# Redesigning a minibinder against a bacterial cupin domain

The surface covered by this binder was made mostly of loops, with hydrophobic side chains lying among an acidic side chain and exposed backbone groups. It belonged to a bacterial cupin type-2 domain-containing protein, and the binder was a helical miniprotein of 90 residues.

Target sequence: MPNILRATDRPTDAPRTIKFEGGHYGADVSFFAVVSDPGKRVGLHVHPYTEIWMVQEGMVRFRAGEEIVEAEPGDIMIVEPETAHGFENIGDGVLKMMCIHDAPGITQTFLDPDDA

Starting binder sequence: GMRERRAIAREIVRLIKRLPPERREEAIRAVARRLFRLESEEAYLLLRSTVVVALEVFEGDPAFFDVLRKLYFEVERRRAEFRAREARRR

Predicted complex (target, then binder):
Amino acid sequence: MPNILRATDRPTDAPRTIKFEGGHYGADVSFFAVVSDPGKRVGLHVHPYTEIWMVQEGMVRFRAGEEIVEAEPGDIMIVEPETAHGFENIGDGVLKMMCIHDAPGITQTFLDPDDA
Amino acid sequence: GMRERRAIAREIVRLIKRLPPERREEAIRAVARRLFRLESEEAYLLLRSTVVVALEVFEGDPAFFDVLRKLYFEVERRRAEFRAREARRR
């Protein structure tokens, strides 16, 4: 069985952010390929595994634990398990980044239910 | 390590889930008081794991979820203060 997920096969009304859970394909990692407009944010949440972020385009304000950092294309951020984290697009254009989850499925627990 | 800590955390949460809903806040706060008294990185991490597991289990109970969310940040605040004290001793 070929394991090619063609972009052209996605529904036209699908979210721009891609959610990929590797467990469906025998992989031990999952990811979001984030596309976020200026000023949009994702509130604080936790995972029981490591998450790795790499900024591809735009500028992000990233919060992890006690740290608040701004990141640019090429920057890689590593979030340890059970650390509250979130982000905001602080640029004037689209934010694109890969958010890699060290698990075959994505588990997210938002610390404010209204942000889920 | 992390695997063992979450296994202990899951057992604690399982016991709390068996309680009537109105007793769960008292129970998690009792667990928190015991672990806070130990004043150790390991105890803070166990409590954090316990709260995180509870957040996963009780997302369908908004009132208790709010208690747990606040407790998560209290654990992290106390852990940060503890680590700052340890750093000053070196």
């Amino acid at each position: 069985m070929p394991n090619i997920l063609r972009a052209t096969d996605r529904p036209t009304d699908a979210p721009r952010t891609i959610k990929f859970e590797g467990g469906h394909y025998g992989a031990d990692v999952s990811f979001f390929a984030v596309v976020s407009d200026p000023g949009k944010r994702v509130g604080l949440h936790v995972h029981p595994y490591t998450e790795i972020w790499m900024v591809q385009e735009g500028m992000v304000r990233f919060r992890a634990g006690e740290e608040i950092v701004e990141a640019e294309p090429g920057d890689i951020m590593i979030v340890e398990p059970e650390t509250a984290h979130g982000f905001e697009n602080i640029g004037d254009g689209v934010l694109k980044m890969m958010c890699i989850h060290d698990a075959p499925g994505i588990t997210q627990t938002f610390l404010d239910p209204d942000d889920a | 390590g992390m695997r063992e800590r979450r296994a202990i955390a899951r057992e604690i949460v399982r016991l709390i889930k068996r309680l009537p809903p109105e007793r769960r806040e008292e129970a998690i706060r009792a667990v928190a008081r015991r672990l806070f008294r130990l004043e150790s990185e390991e105890a803070y991490l166990l409590l954090r794991s316990t709260v995180v597991v509870a957040l996963e289990v009780f997302e369908g109970d908004p009132a208790f979820f709010d208690v747990l969310r606040k407790l998560y940040f209290e654990v992290e605040r106390r852990r940060a203060e503890f680590r700052a004290r340890e750093a000053r001793r070196r």

In the starting model, the binder's first, third and fourth helices met the target. Binder residues R6, R48, S49 and V52 gathered around the target's E82, while Y72 and F73 lay against a patch formed by the target's L44, V46, A84 and L111. All structures here were computed, and every statement about binding is a prediction from a modeled interface, not a measurement.

Each trial made one or two substitutions in the binder, starting from the best design so far, and was compared with that design.

## Trial 1: R6Q

When R6Q was introduced into the starting design, predicted binding improved. In the first helix, R6 had rested on the target's P48 and formed a salt bridge with its E82. Glutamine replaced these contacts with hydrogen bonds to E82 and the P48 backbone, while the binder's M2 lost contact with E82. The shorter, neutral amide may have fitted both partners better, particularly as the binder's R48 already offered E82 a positive charge. R6Q was carried forward.

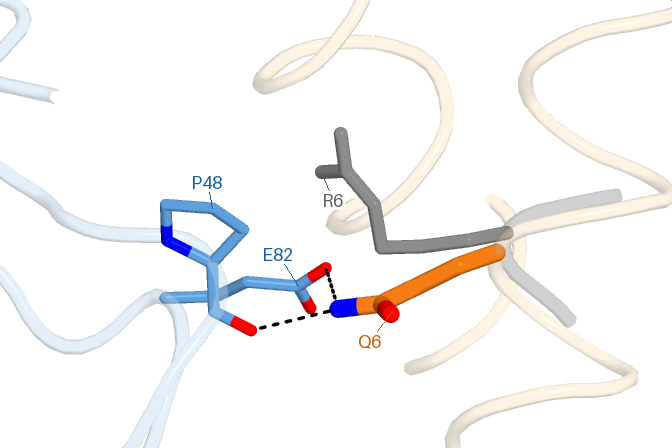
R6Q beside the target's P48 and E82, with the old side chain in gray, the new one in orange and target residues in blue. These views use one predicted model apiece and draw its polar contacts as dashes; the discussion ignores those that don't recur across predictions.

## Trial 2: F65L

Introducing F65L brought a decline in predicted binding. F65, in the fourth helix, had leaned on the target's T109, but leucine made no lasting contact. The binder's L55 now met T109, and its R69 gained a hydrogen bond to the backbone of the target's F110. These gains apparently could not replace the reach and broad face of the ring, and F65 was retained.

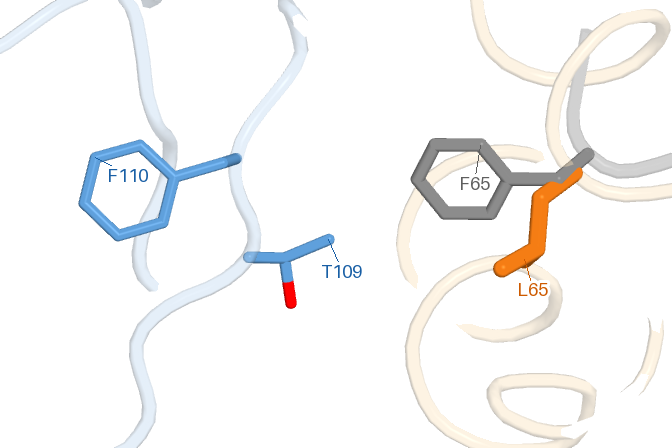
F65L with the target's T109 and F110.

## Trial 3: Y72T

The Y72T variant was predicted to bind far less strongly than the best design so far. In the fourth helix, Y72 had done two jobs, nestling against the target's V46, A84 and L111 and hydrogen bonding to the backbone of its E82 and A84. The variant could not be placed reliably on the target. Threonine also has a hydroxyl, but it was probably too short to fill the site or reach those backbone groups. Y72 stayed.

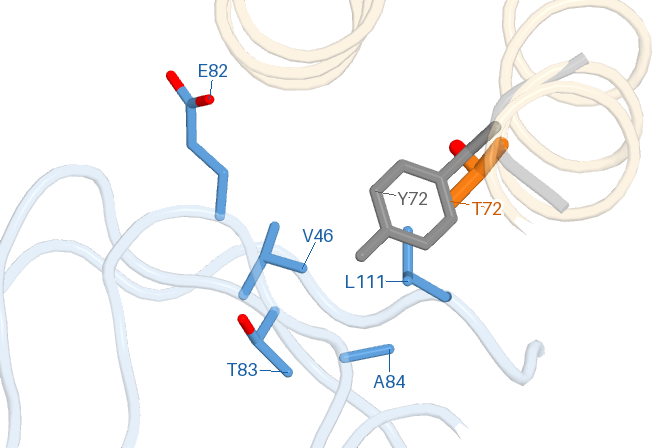
Y72T laid onto the earlier design's pose, near the target's V46, E82, A84 and L111.

## Trial 4: L55S/Y72E

With L55S/Y72E in place, the binder was expected to hold the target much more loosely, and no dependable arrangement of the complex emerged. L55, in the third helix, had only grazed the target's T109 and L111. Glutamate at 72 would put a negative charge among hydrophobic side chains and near the target's acidic E82. That seemed the likelier problem, although serine's share could not be separated. Both substitutions were dropped.

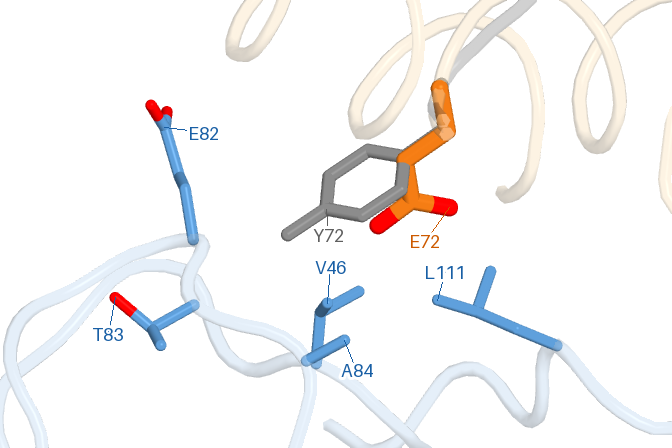
Y72E laid onto the earlier design's pose, near the target's V46, E82, A84 and L111.

## Trial 5: G1S/Q6L

Upon G1S/Q6L, the complex was predicted to form less readily. Neither glycine nor serine at the binder's first position held a contact with the target. Leucine at 6 merely brushed the target's E82, and its side chain could make neither of glutamine's hydrogen bonds. The binder's M2 regained contact with E82, while its R69 lost one with the target's P113. The missing hydrogen bonds offered a plausible explanation, though Q6L was not tried alone. The pair was discarded.

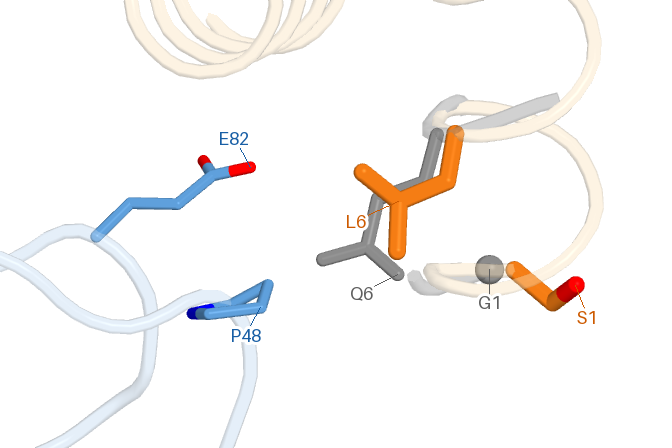
G1S/Q6L with the target's P48 and E82.

## Trial 6: Q6Y

When Q6Y was introduced, predicted binding weakened sharply. Tyrosine lay against the target's P48 and E82 and still hydrogen bonded to E82, but the bond to the P48 backbone was gone. The binder's R69 again left the target's P113. The contacts did not fully explain so large a drop, though the ring may have been an awkward fit where a slim amide had reached both partners. Q6 was kept.

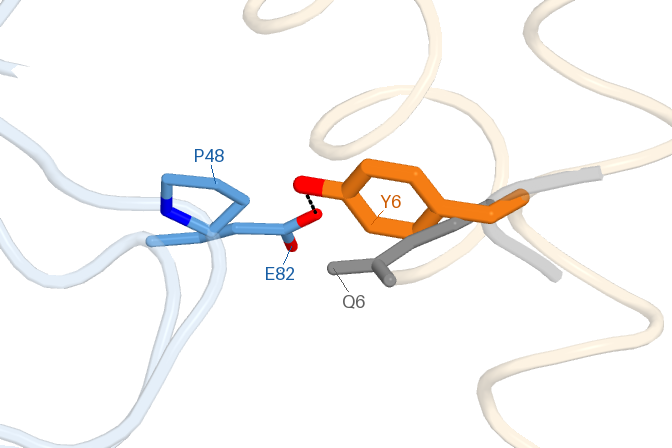
Q6Y with the target's P48 and E82.

## Trial 7: E56R/E59Q

Introducing E56R/E59Q gave an improvement in predicted binding. E56, in the third helix, had lightly touched the target's T107 and T109, and E59, in the following loop, had skimmed its Q108 and T109. R56 now rested on T107, whereas Q59 had no persistent contact. Arginine's longer reach may have helped, as may the removal of two negative charges facing an acidic target, but neither substitution was isolated. Both were carried forward, although the binder's R69 lost its contact with the target's P113.

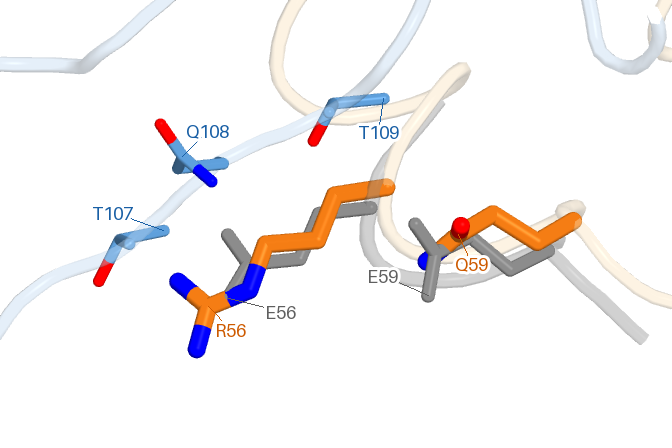
E56R/E59Q with the target's T107, Q108 and T109.

## Trial 8: M2R/R56Q

The M2R/R56Q variant was predicted to bind less strongly than the best design so far. In the first helix, R2 preserved methionine's contact with the target's P81 and added a hydrogen bond to the backbone of its P48. Q56 met the target's T107 as arginine had, while the binder's R69 lost a hydrogen bond to the backbone of the target's L111. These exchanges did not clearly account for the decline, and neither substitution was kept.

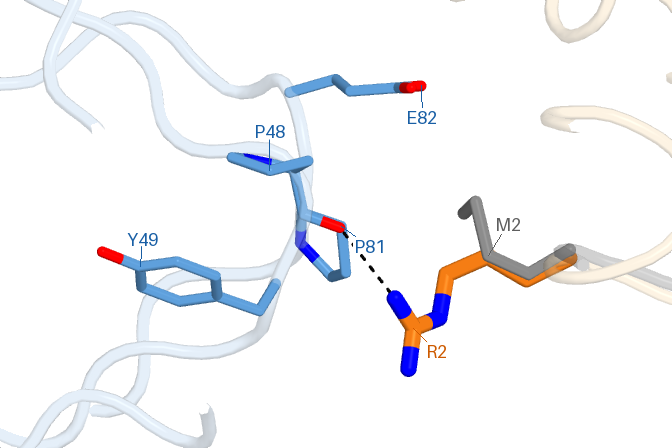
M2R with the target's P48, Y49, P81 and E82.

## Trial 9: Q6R/F73G

Once Q6R/F73G was introduced, the modeled binder held the target far more loosely. R6 recovered its salt bridge with the target's E82 at the expense of glutamine's hydrogen bonds, reversing the first trial. In the fourth helix, F73 had covered the target's L44 and L111, and glycine reached neither. The binder's R69 also lost its bond to the L111 backbone. Removing the ring, and placing a flexible glycine in a helix, probably compounded the cost of restoring arginine. The pair was rejected.

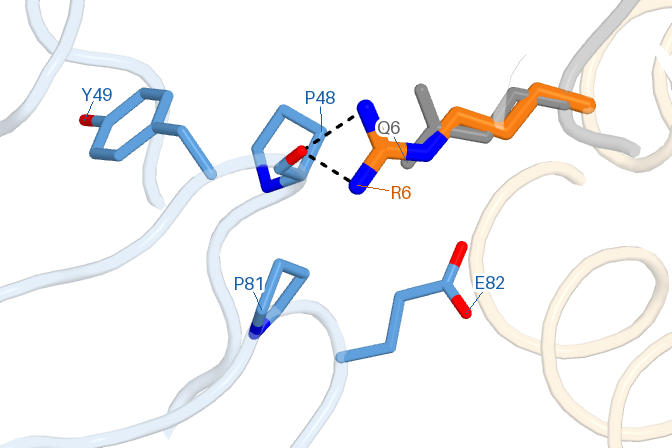
Q6R with the target's P48, Y49, P81 and E82.

## Trial 10: R48W/V52N

Upon R48W/V52N, the complex was predicted to form much less readily, and the binder's placement became uncertain. From the third helix, R48 had lain along the target's E82, paired with its charge and hydrogen bonded to the backbone of its P81. V52 had fitted against the target's V46 and E82. Tryptophan could not supply the salt bridge, and asparagine would bring a polar group to a hydrophobic contact. Either could have been responsible, and both were dropped.

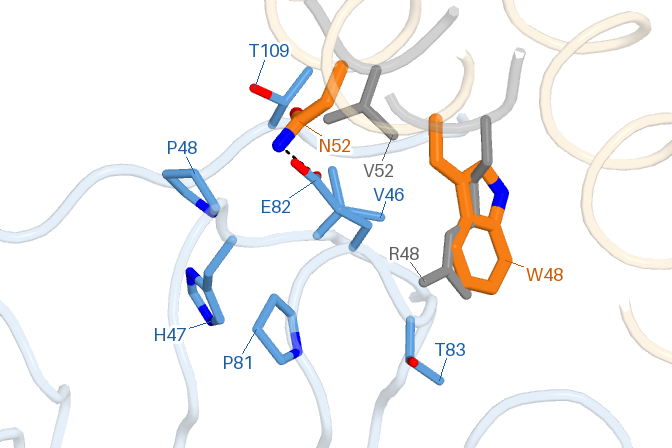
R48W/V52N near the target's V46, P48, P81 and E82.

## Trial 11: R48E

When R48E was introduced alone, predicted binding fell steeply, leaving no trustworthy model of the complex. This substitution isolated the binder's position 48. Glutamate could not donate a hydrogen bond to the backbone of the target's P81, and it would face the target's E82 with a like charge. An attraction had probably become a repulsion. R48 was retained.

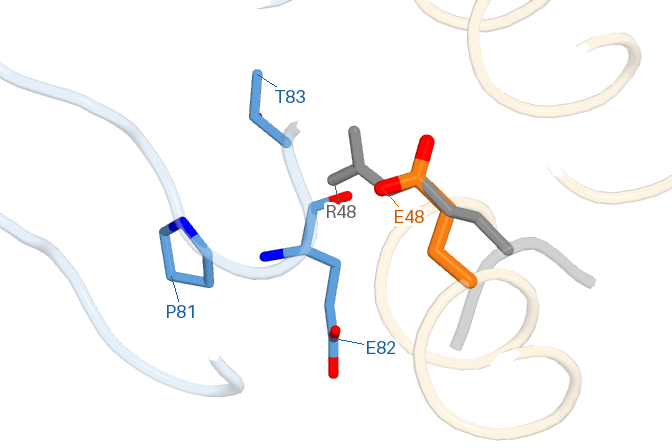
R48E near the target's P81, E82 and T83.

## Trial 12: Y72F

Introducing Y72F produced a decline in predicted binding. Phenylalanine maintained the contacts with the target's V46, A84 and L111, but without a hydroxyl it lost the hydrogen bonds to the backbone of E82 and A84. The binder's R48 also lost its bond to the target's P81. The decline was milder than with threonine, suggesting that the ring seated the binder and the hydroxyl secured it further. Tyrosine stayed.

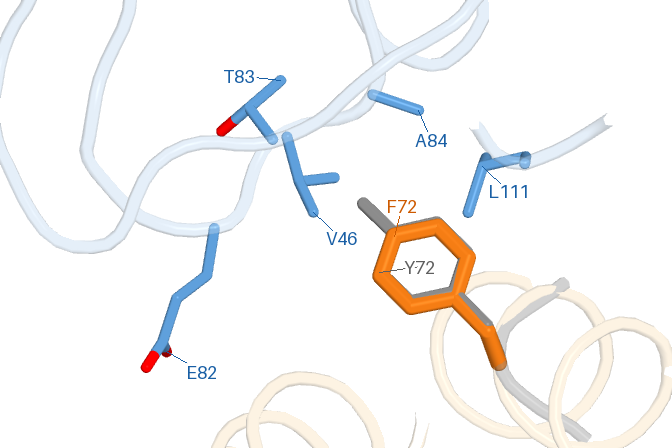
Y72F with the target's V46, E82, A84 and L111.

## Trial 13: R48Y/A80N

The R48Y/A80N variant was predicted to bind far less strongly than the best design so far, and its position on the target was unresolved. A80, in the fourth helix, had made only glancing contact with the target's E66. Tyrosine at 48 could donate a hydrogen bond but offered no positive charge to the target's E82. Losing the salt bridge fitted all the results at this position, although a cost from A80N could not be excluded. Neither was kept.

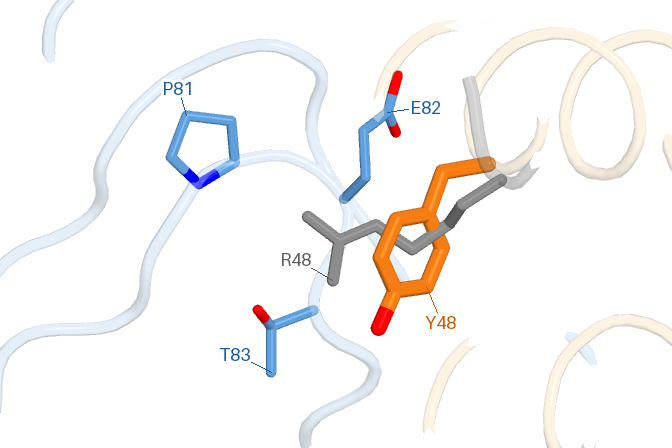
R48Y near the target's P81, E82 and T83.

## Trial 14: L55I

With L55I in place, the binder was expected to hold the target more loosely. Leucine had only just reached the target's T109 and L111, whereas isoleucine settled against T109. Meanwhile, the binder's R69 lost its hydrogen bond to the L111 backbone. Isoleucine branches closer to the main chain and may have sat less comfortably in the helix, but the contacts gave no clear cause. L55 remained.

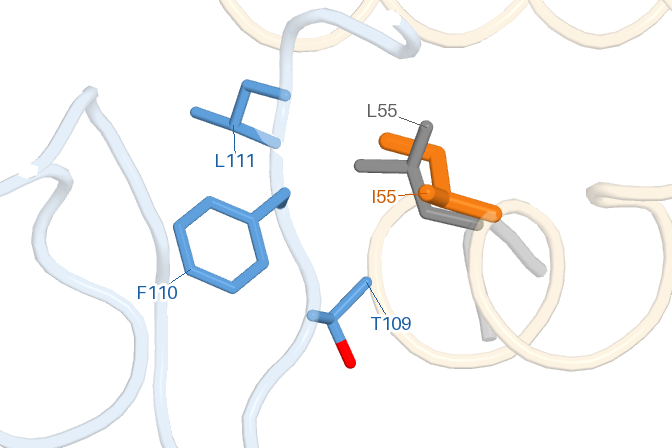
L55I with the target's T109, F110 and L111.

## Trial 15: K17E/F82A

Upon K17E/F82A, the complex was predicted to form about as readily as before. These binder positions, in the first and fourth helices, had no sustained contact with the target before or after, which probably explained the tolerance. The binder's R69 lost its bond to the backbone of the target's L111 here too, so that loss alone was a weak explanation for earlier declines. The pair was not carried forward.

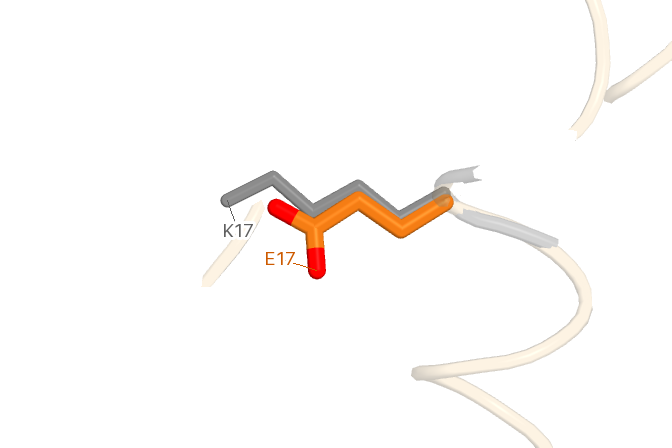
K17E, with no target residue close enough to be drawn.

## Trial 16: M2L/R34E

When M2L/R34E was introduced, predicted binding improved. Leucine rested on the target's P81 just as methionine had, and position 34, in the second helix, made no steady contact as either residue. Leucine is less flexible and may have suited the proline ring, or E34 may have acted indirectly, but the contacts did not explain the gain. Both substitutions were carried forward.

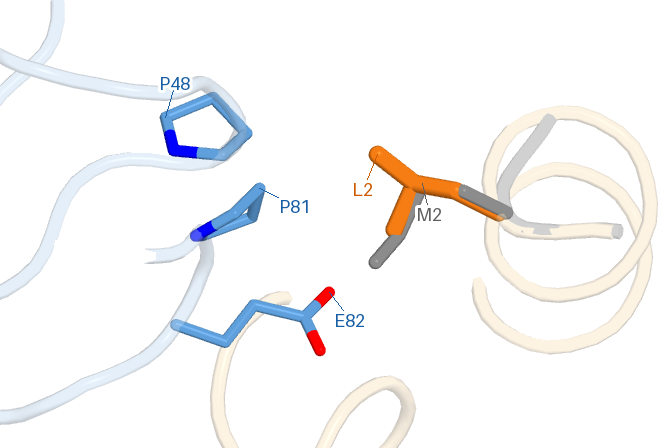
M2L with the target's P48, P81 and E82.

## Trial 17: L45I/R69I

Introducing L45I/R69I led to a decline in predicted binding. Position 45, in the third helix, only grazed the target's E82 in either form, and I69, in the fourth, touched the target's L111 as arginine had. Elsewhere in the binder, R5 gained a salt bridge with E82, while R48 lost its hydrogen bond to the backbone of the target's P81. A small shift in the binder's seating may have been responsible, but it could not be assigned to either substitution. Both were dropped.

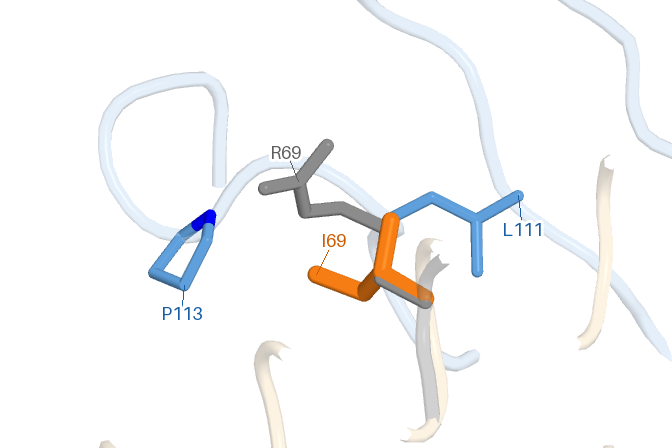
R69I with the target's L111 and P113.

## Trial 18: Y72R

The Y72R variant was predicted to bind far less strongly than the best design so far, and it could not be positioned with confidence. Arginine is long and can donate hydrogen bonds, but it would bring a flexible, charged side chain against the target's V46, A84 and L111. As with threonine and glutamate, the absence of an aromatic ring was the likely problem. Y72 was retained.

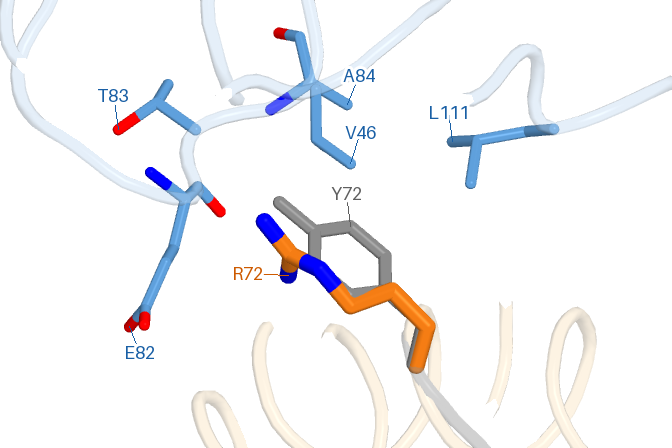
Y72R laid onto the earlier design's pose, near the target's V46, E82, A84 and L111.

## The final design

The best design overall came from trial 16 and carried M2L/R6Q/R34E/E56R/E59Q. Its modeled interface was well defined, and it was predicted to bind far better than the starting design.

Final binder sequence: GLRERQAIAREIVRLIKRLPPERREEAIRAVARELFRLESEEAYLLLRSTVVVALRVFQGDPAFFDVLRKLYFEVERRRAEFRAREARRR

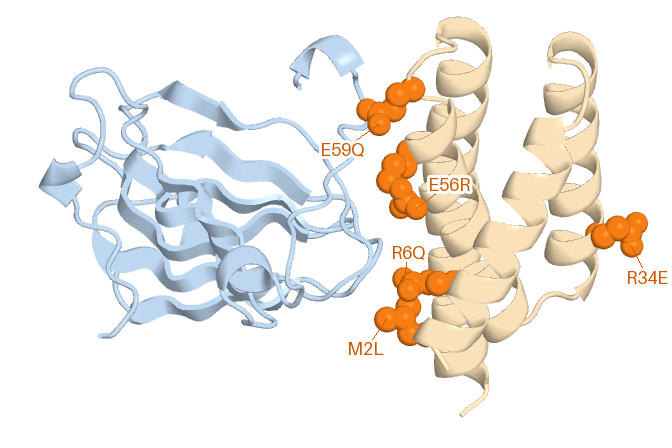
The whole final complex, with the target in pale blue, the binder in pale orange and the side chains that differ from the start as orange spheres.

## What this target wants from a binder

The predictions favored a polar network around the target's E82. The binder's R48 supplied the salt bridge and bonded to the backbone of the target's P81, S49 added a hydrogen bond to E82, and Q6 linked E82 with the backbone of the target's P48. Every variant that replaced R48 fared far worse, and glutamine did better at 6 than the arginine, leucine and tyrosine variants.

Next to this network, the models favored hydrophobic cover. Binder position 72 needed an aromatic ring against the target's V46, A84 and L111, preferably with tyrosine's hydroxyl to reach the backbone. F65 served better than leucine against the target's T109. V52 and F73 covered the target's V46, L44 and L111, although each was changed only as part of a pair.

At the edges, the predictions favored keeping L55 and adopting the pairs M2L/R34E and E56R/E59Q, for less certain reasons. Above all, they argued against an acidic side chain at 48, a bulky ring at 6, and a small or charged side chain at 72.